Substitutions in a minibinder against a dihydrofolate reductase family protein

The target was a dihydrofolate reductase family protein from Actinomycetes.

Target sequence: MGRLIVQMQMSVDGYVEASDPTVSWQLWDWGADWPWDRPLRDRFNATFERADAILLSRPMVEEGYLAHWAGIADAMDAQSDFRFAHRITELDKVVLSSRPIVSHWERTTVVPGGFLAGVESLKADDRTYVTFGGVGFVSALIDVGAVDELELFINPAAAGGGRSIFPPRGIALELLESAGFASGIVVNRYRSAAARAPHSGRGRAAAADRASANIRNSVGVRPE

Starting binder: MQPFNAKQLEKILERPDLDDKTRALIKEMIDIFYELREQGGRDPELAEKYYKMDRELKKKVSSR

Co-folded model of the target and the binder:
């Protein structure tokens, strides 16, 4: 069965996107100036070594994610702190999209048929997938029980409000690991697999509806 | 994990306390965002320009 890992930075108060976009809560903004301590950088990279594929939403592809990391991989040694950028270019990319996309990315497969069909497809193969956001996409994956592991980089800042990846009904998690790092980040790894809500399955249906709408309508698929 | 998207940029642009340089930066970023989307996010020079501009903007507006 396919396994899905979410790797994301998070504020201490549980948000991955601040309500006020000018609130600074992330120590690392994905740039070359990477202020994390080396053990933490190694932790981030290690997840890409466990992965067979990267799961992406159509908006992430269209917003330049792959081009950015390909550029970093071209500029940086494969044995550097940015070795994960090389892994991003080497791994198979799987894109969930309810609509055709114009993409010529190497090693990139578009899985059609909407969100639920895409989730069924990835669970039917034997690969380990990693995904990184956005918040709507990951929230929908969690809500349908597709996420097996969460690797959360808890930054030493509160966002004061924003968007959570967790469903409003709540979910229970099993702690796999918690470690603090010199840069002030705590990494928490949780098992979320098969952790069905202790409530009814209605949350799963609602999440699928939100995810489908989010894929189709988020980030404006219409040029104007 | 991500640069600002166009919706976030438009929200920042509504602030009354932006100087002219920051306002111009935001407007240019919005244009680049839509250009990236039109080409499917494939242009590495344009994507890197956007990421650099995002880091510059965050320094200008996030100094708290």
């Amino acid at each position: 069965m396919g396994r899905l890992i979410v790797q994301m930075q998070m504020s201490v108060d549980g948000y991955v996107e601040a309500s006020d976009p000018t609130v600074s809560w992330q120590l690392w903004d994905w740039g070359a100036d990477w202020p994390w301590d080396r053990p933490l950088r190694d932790r981030f990279n290690a997840t890409f070594e466990r992965a067979d594929a990267i799961l992406l939403s159509r908006p992430m592809v269209e917003e330049g994610y792959l081009a950015h990391w390909a550029g970093i991989a071209d500029a940086m040694d494969a044995q550097s702190d940015f070795r994960f950028a090389h892994r991003i270019t080497e791994l198979d990319k799987v894109v969930l999209s309810s609509r055709p996309i114009v993409s010529h990315w190497e090693r990139t497969t578009v899985v059609p048929g909407g969100f639920l069909a895409g989730v069924e497809s990835l669970k039917a193969d034997d690969r380990t997938y990693v995904t990184f956001g956005g918040v709507g996409f990951v929230s929908a994956l969690i809500d349908v029980g597709a996420v097996d592991e969460l690797e959360l980089f808890i930054n030493p800042a509160a966002a004061g409000g924003g968007r959570s990846i967790f469903p409003p009904r709540g979910i229970a998690l099993e702690l796999l690991e918690s470690a603090g790092f010199a840069s002030g980040i705590v990494v928490n790894r949780y098992r979320s697999a098969a952790a069905r809500a202790p409530h009814s399955g209605r949350g799963r249906a609602a999440a699928a509806d939100r995810a489908s709408a989010n894929i189709r309508n988020s980030v404006g698929v219409r040029p104007e | 994990m991500q640069p600002f998207n166009a919706k976030q940029l438009e929200k920042i642009l509504e602030r009354p306390d932006l100087d002219d340089k920051t306002r111009a930066l935001i407007k240019e970023m919005i244009d680049i965002f839509y250009e990236l989307r039109e080409q499917g996010g494939r242009d590495p020079e344009l994507a890197e320009k956007y990421y650099k501009m995002d880091r510059e903007l965050k320094k200008k507006v996030s100094s708290r």

All structures and outcomes described here are model-based predictions, untested by experiment.

The first mutant combined R37→F in the binder's second helix with Y51→R in its third. Its affinity was estimated to be far below that of the template, meaning the best design so far, here the starting binder. R37 had rested against the target's E62 and V219, and Y51 against its H68. The mutant could not be placed reliably on the target, and neither substitution could be blamed individually.

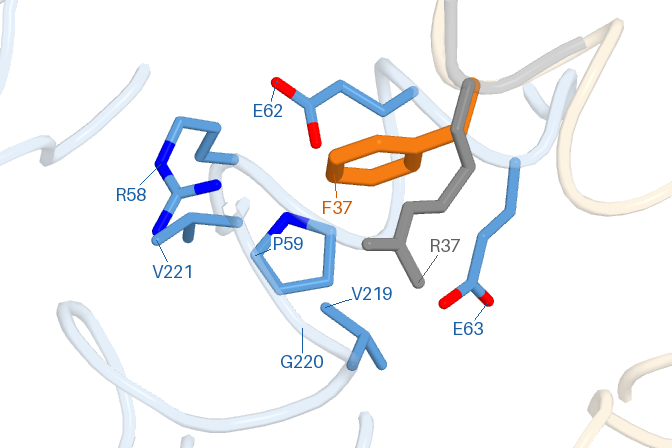
R37→F near the target's E62, E63 and V219, with the mutant laid onto the template's pose (old side chain gray, new one orange, target residues blue). These views use one predicted model apiece and draw its polar contacts as dashes; the discussion ignores those that don't recur across predictions.

The V61→I mutant, modelled in complex with the target, was seemingly a stronger binder. Near the end of the third helix, valine had touched the target's T22, whereas isoleucine reached P21, plausibly because its extra carbon suited the nonpolar proline ring. A hydrogen bond to the target's T22 backbone also passed from binder S62 to S63, and binder I12 lost touch with T22. This mutant became the template.

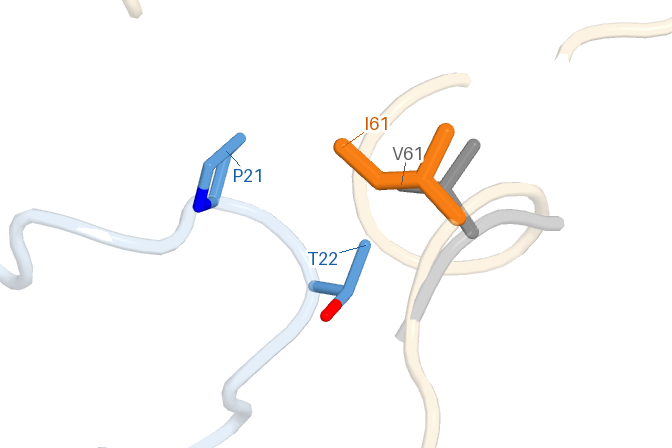
V61→I beside the target's P21 and T22.

F33→K, in the second helix, probably left the binder holding the target less tightly. Phenylalanine had lain against the target's E63. Lysine kept that contact and added a salt bridge, while binder R37 and G40 gained backbone hydrogen bonds. An exposed salt bridge often earns little because water competes for both charges, so the lost ring may have been worth more. The template was kept.

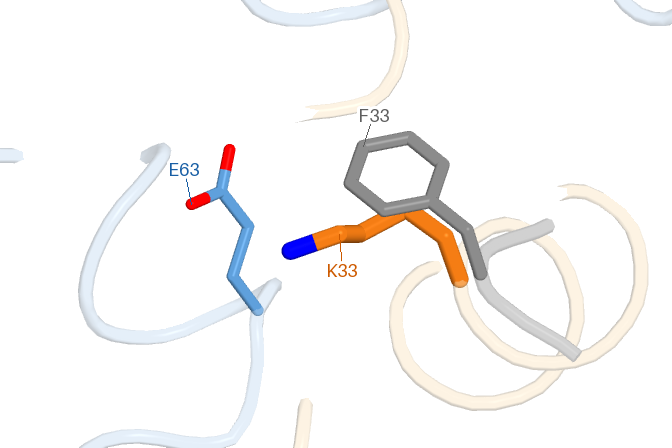
F33→K beside the target's E63.

With E48→M in the third helix, predicted affinity rose sharply. Glutamate had hydrogen-bonded to the target's H68, whereas methionine settled against G71. Glycine leaves a patch of helix uncovered, and a flexible, nonpolar side chain can probably lie there without the cost of stripping water from a charge. E48→M was carried forward.

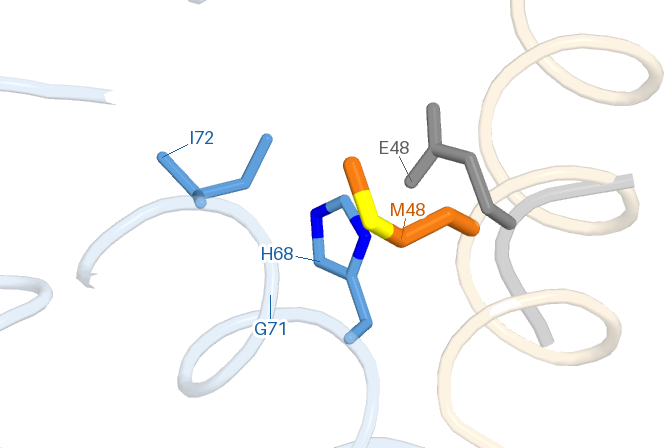
E48→M near the target's H68, G71 and I72.

The Y51→K mutant's affinity was estimated to be far lower than the template's, and it was set aside. Tyrosine had leaned on the target's H68, but with lysine no dependable bound arrangement emerged. A flexible, charged chain seemed a poor stand-in for a flat ring, which suggested that Y51→R could have contributed to the earlier loss.

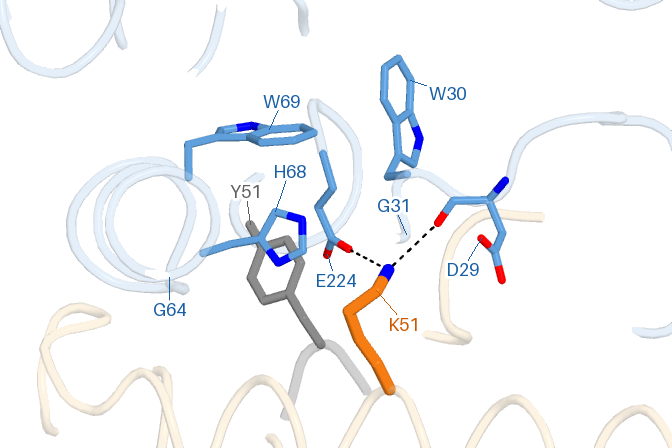
Y51→K among the target's W30, G64, H68 and W69.

The mutant carrying G41→K and R55→I was seemingly a much weaker binder in the model. G41, in the loop before the third helix, had shared a backbone hydrogen bond with the target's E62. R55, in that helix, had formed a salt bridge with the target's D29 and rested on W30. The binder now sat differently, with K41 making no lasting contact and I55 only grazing the target's E63 and S218 to G220. Losing either glycine's backbone freedom or arginine's charge might explain this, and neither substitution was kept.

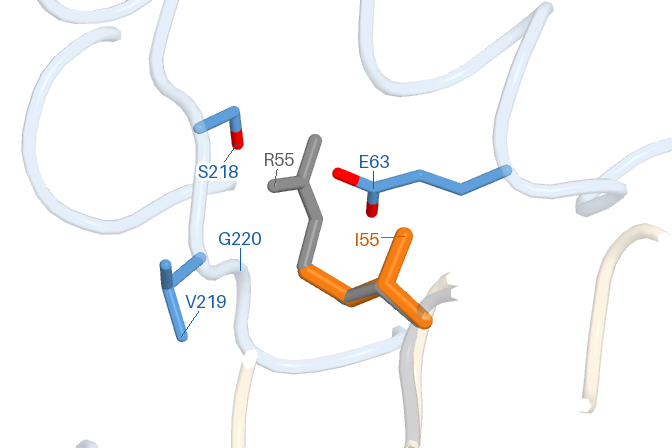
R55→I near the target's E63, S218, V219 and G220, with the old binder laid onto the new pose.

Together, F4→L and R42→K probably left binding about as tight as before. In the binder's opening loop, leucine did not maintain phenylalanine's contact with the target's P21. In the loop at position 42, lysine lay against the target's H104 and W105, as arginine had. New contacts elsewhere, including binder M48 with target I72, may have offset any loss. The template stayed.

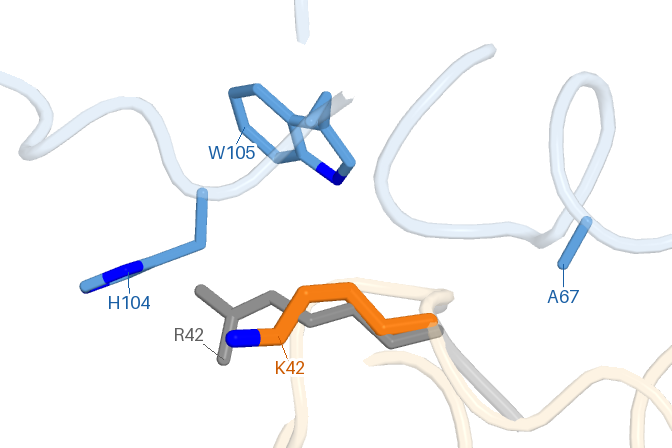
R42→K near the target's A67, H104 and W105.

When R15→K was made in the loop after the first helix, predicted affinity held steady. Lysine preserved arginine's salt bridge with the target's D20 and also touched T22. Either positive side chain apparently served, and the template retained arginine.

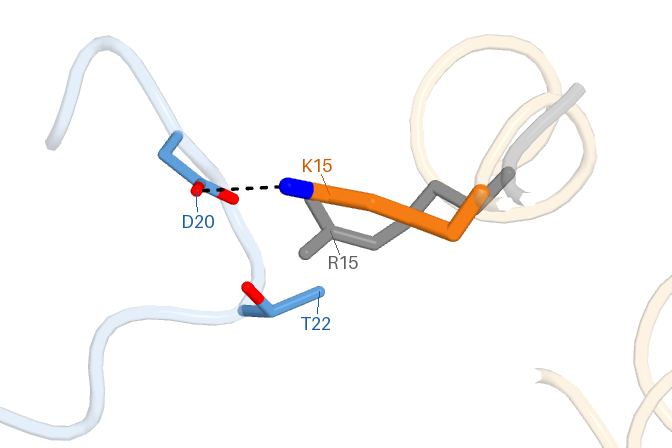
R15→K beside the target's D20 and T22.

The affinity of the I12→D mutant was estimated to be far below the template's. Isoleucine, in the first helix, had packed against the target's P21, and with aspartate the complex could not be modelled convincingly. A short, charged side chain is ill suited to a proline ring and might also have unsettled the binder's own helix. It was discarded.

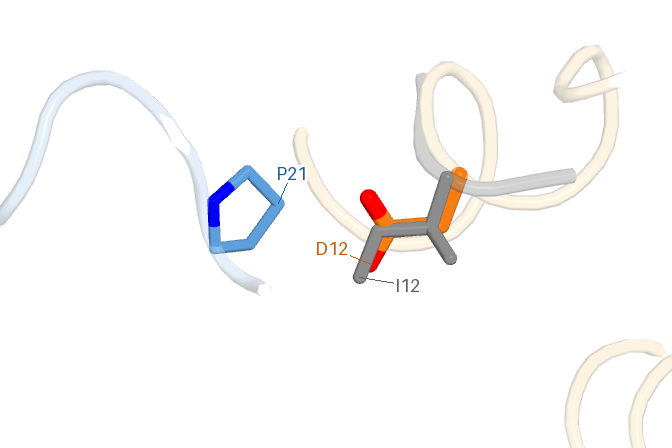
I12→D beside the target's P21, with the mutant laid onto the template's pose.

The modelled R42→A mutant was seemingly no different as a binder. Alanine still touched the target's W105 but no longer H104, and binder Q2 gained a hydrogen bond to the backbone of target G134. Taken with the lysine mutant, this suggested that neither length nor charge mattered much here. The template was unchanged.

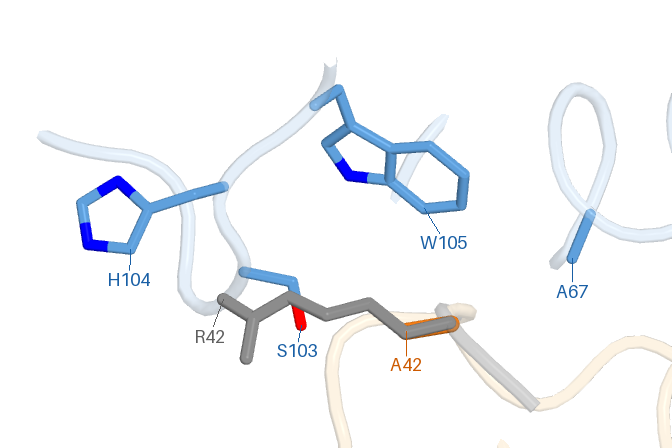
R42→A near the target's H104 and W105.

A47→G, in the third helix, probably loosened the binder's grip. Alanine's methyl group had nestled against the target's G64, A67 and H68, which glycine only skimmed. The backbone hydrogen bond from binder G41 to target E62 also disappeared, and new contacts from binder R42, Y51 and R55 evidently did not compensate. The methyl group likely both filled a small space and steadied the helix, and alanine was kept.

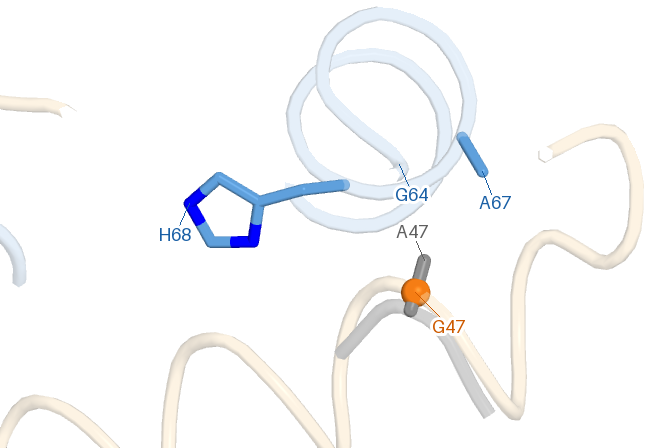
A47→G facing the target's G64, A67 and H68.

With Y51→F, predicted affinity stayed about level. Phenylalanine kept tyrosine's contact with the target's H68 and also met G64, while binder R37 lost contact with target E62. The hydroxyl group therefore appeared dispensable, although tyrosine remained in the template.

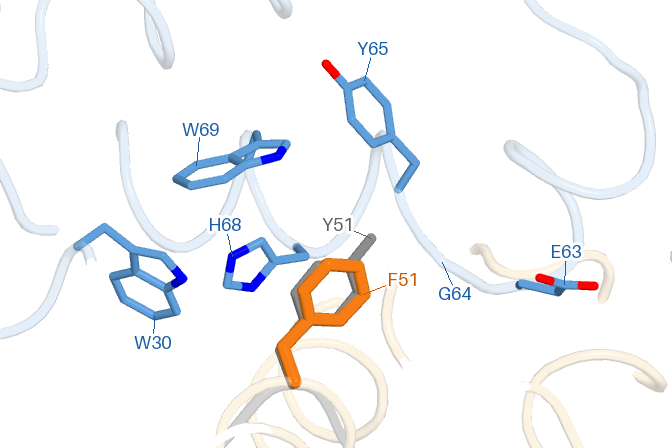
Y51→F near the target's W30, G64, Y65 and H68.

The Y51→A mutant's affinity was estimated to be much lower than the template's, and it was dropped. Without the ring against the target's H68, the model found no trustworthy placement. Alanine is uncharged, so the loss with lysine was probably more than a matter of charge. All the variants at this position were consistent with a need for an aromatic ring.

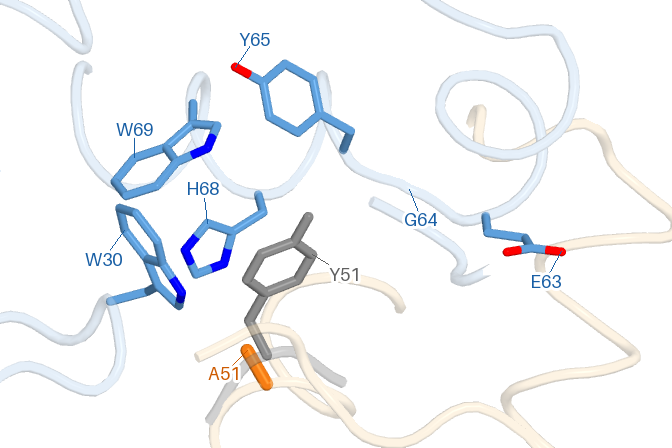
Y51→A near the target's W30, G64, Y65 and H68.

In the modelled complex, the R15→N mutant seemed to bind about as well as the template, which was retained. Asparagine gave up the salt bridge with the target's D20 and made no persistent contact in its place. That bridge apparently contributed little, a reminder that a visible interaction need not be an important one.

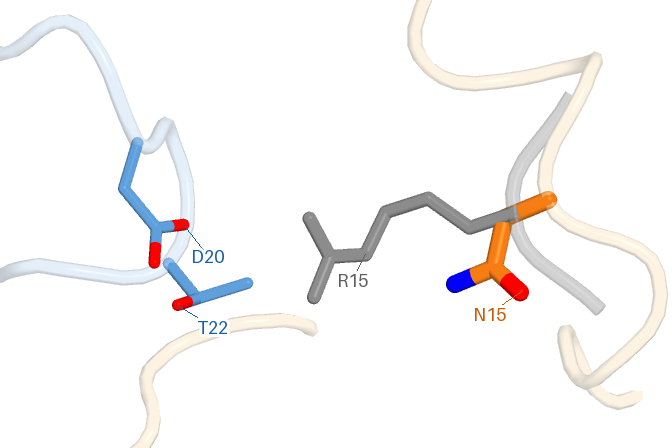
R15→N near the target's D20 and T22.

A47→M with I61→E probably left the binder holding the target far less tightly. In the template, A47 had fitted against the target's G64, A67 and H68, and I61 had by then come to rest on T22. The mutant had no credible bound position. Methionine may have been too bulky, or glutamate too polar, but the pairing could not separate these explanations. Neither was kept.

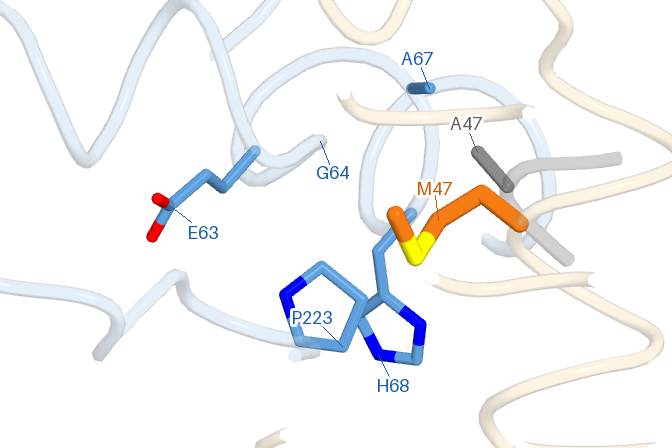
A47→M near the target's G64, A67 and H68.

When P44→Q and S62→T were made at opposite ends of the third helix, predicted affinity rose. Proline had only brushed the target's A67, whereas glutamine lay against G71 and hydrogen-bonded to D74. Serine had been in marginal contact with the target's T22 and S24, and threonine, with its extra methyl group, packed against both. Either or both could have supplied the gain, and both were carried forward.

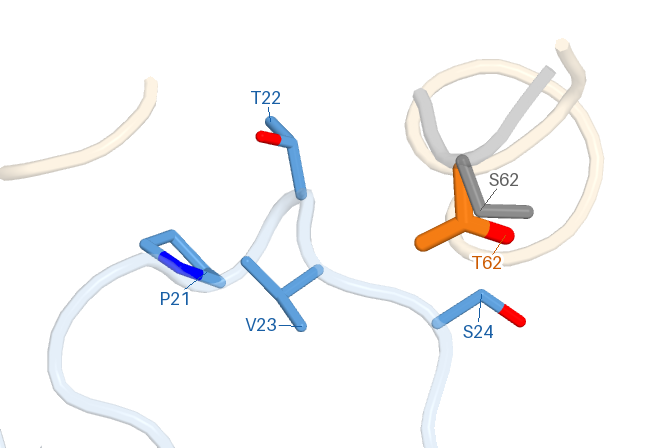
S62→T beside the target's P21, T22, V23 and S24.

This mutant was the best design overall, combining P44→Q, E48→M, V61→I and S62→T, and it was predicted to bind far more strongly than the starting binder.

Final binder: MQPFNAKQLEKILERPDLDDKTRALIKEMIDIFYELREQGGRDQELAMKYYKMDRELKKKITSR

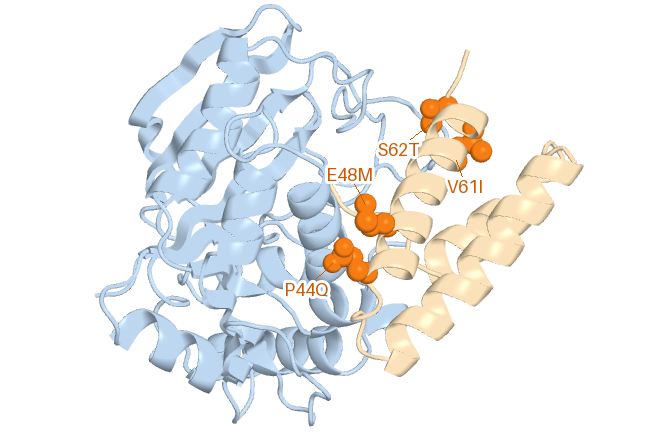
The whole final complex, with the target pale blue, the binder pale orange and side chains that differ from the start as orange spheres.

Against this target, the predictions favored close, largely nonpolar packing of the binder's third helix along the target's G64 to G71 stretch. That meant alanine at binder position 47, methionine at 48 and an aromatic ring, tyrosine or phenylalanine, at 51. They also favored isoleucines at binder positions 12 and 61 against the target's P21 and T22, and phenylalanine over lysine at 33. Glutamine at 44 and threonine at 62 were supported only as a pair, as was keeping G41 and R55, while positions 15 and 42 tolerated the changes tried. The models argued against removing the ring at 51, trimming 47 to glycine, or placing the charged residues tried at 12, 33 and 48, even where a charge offered a salt bridge or hydrogen bond.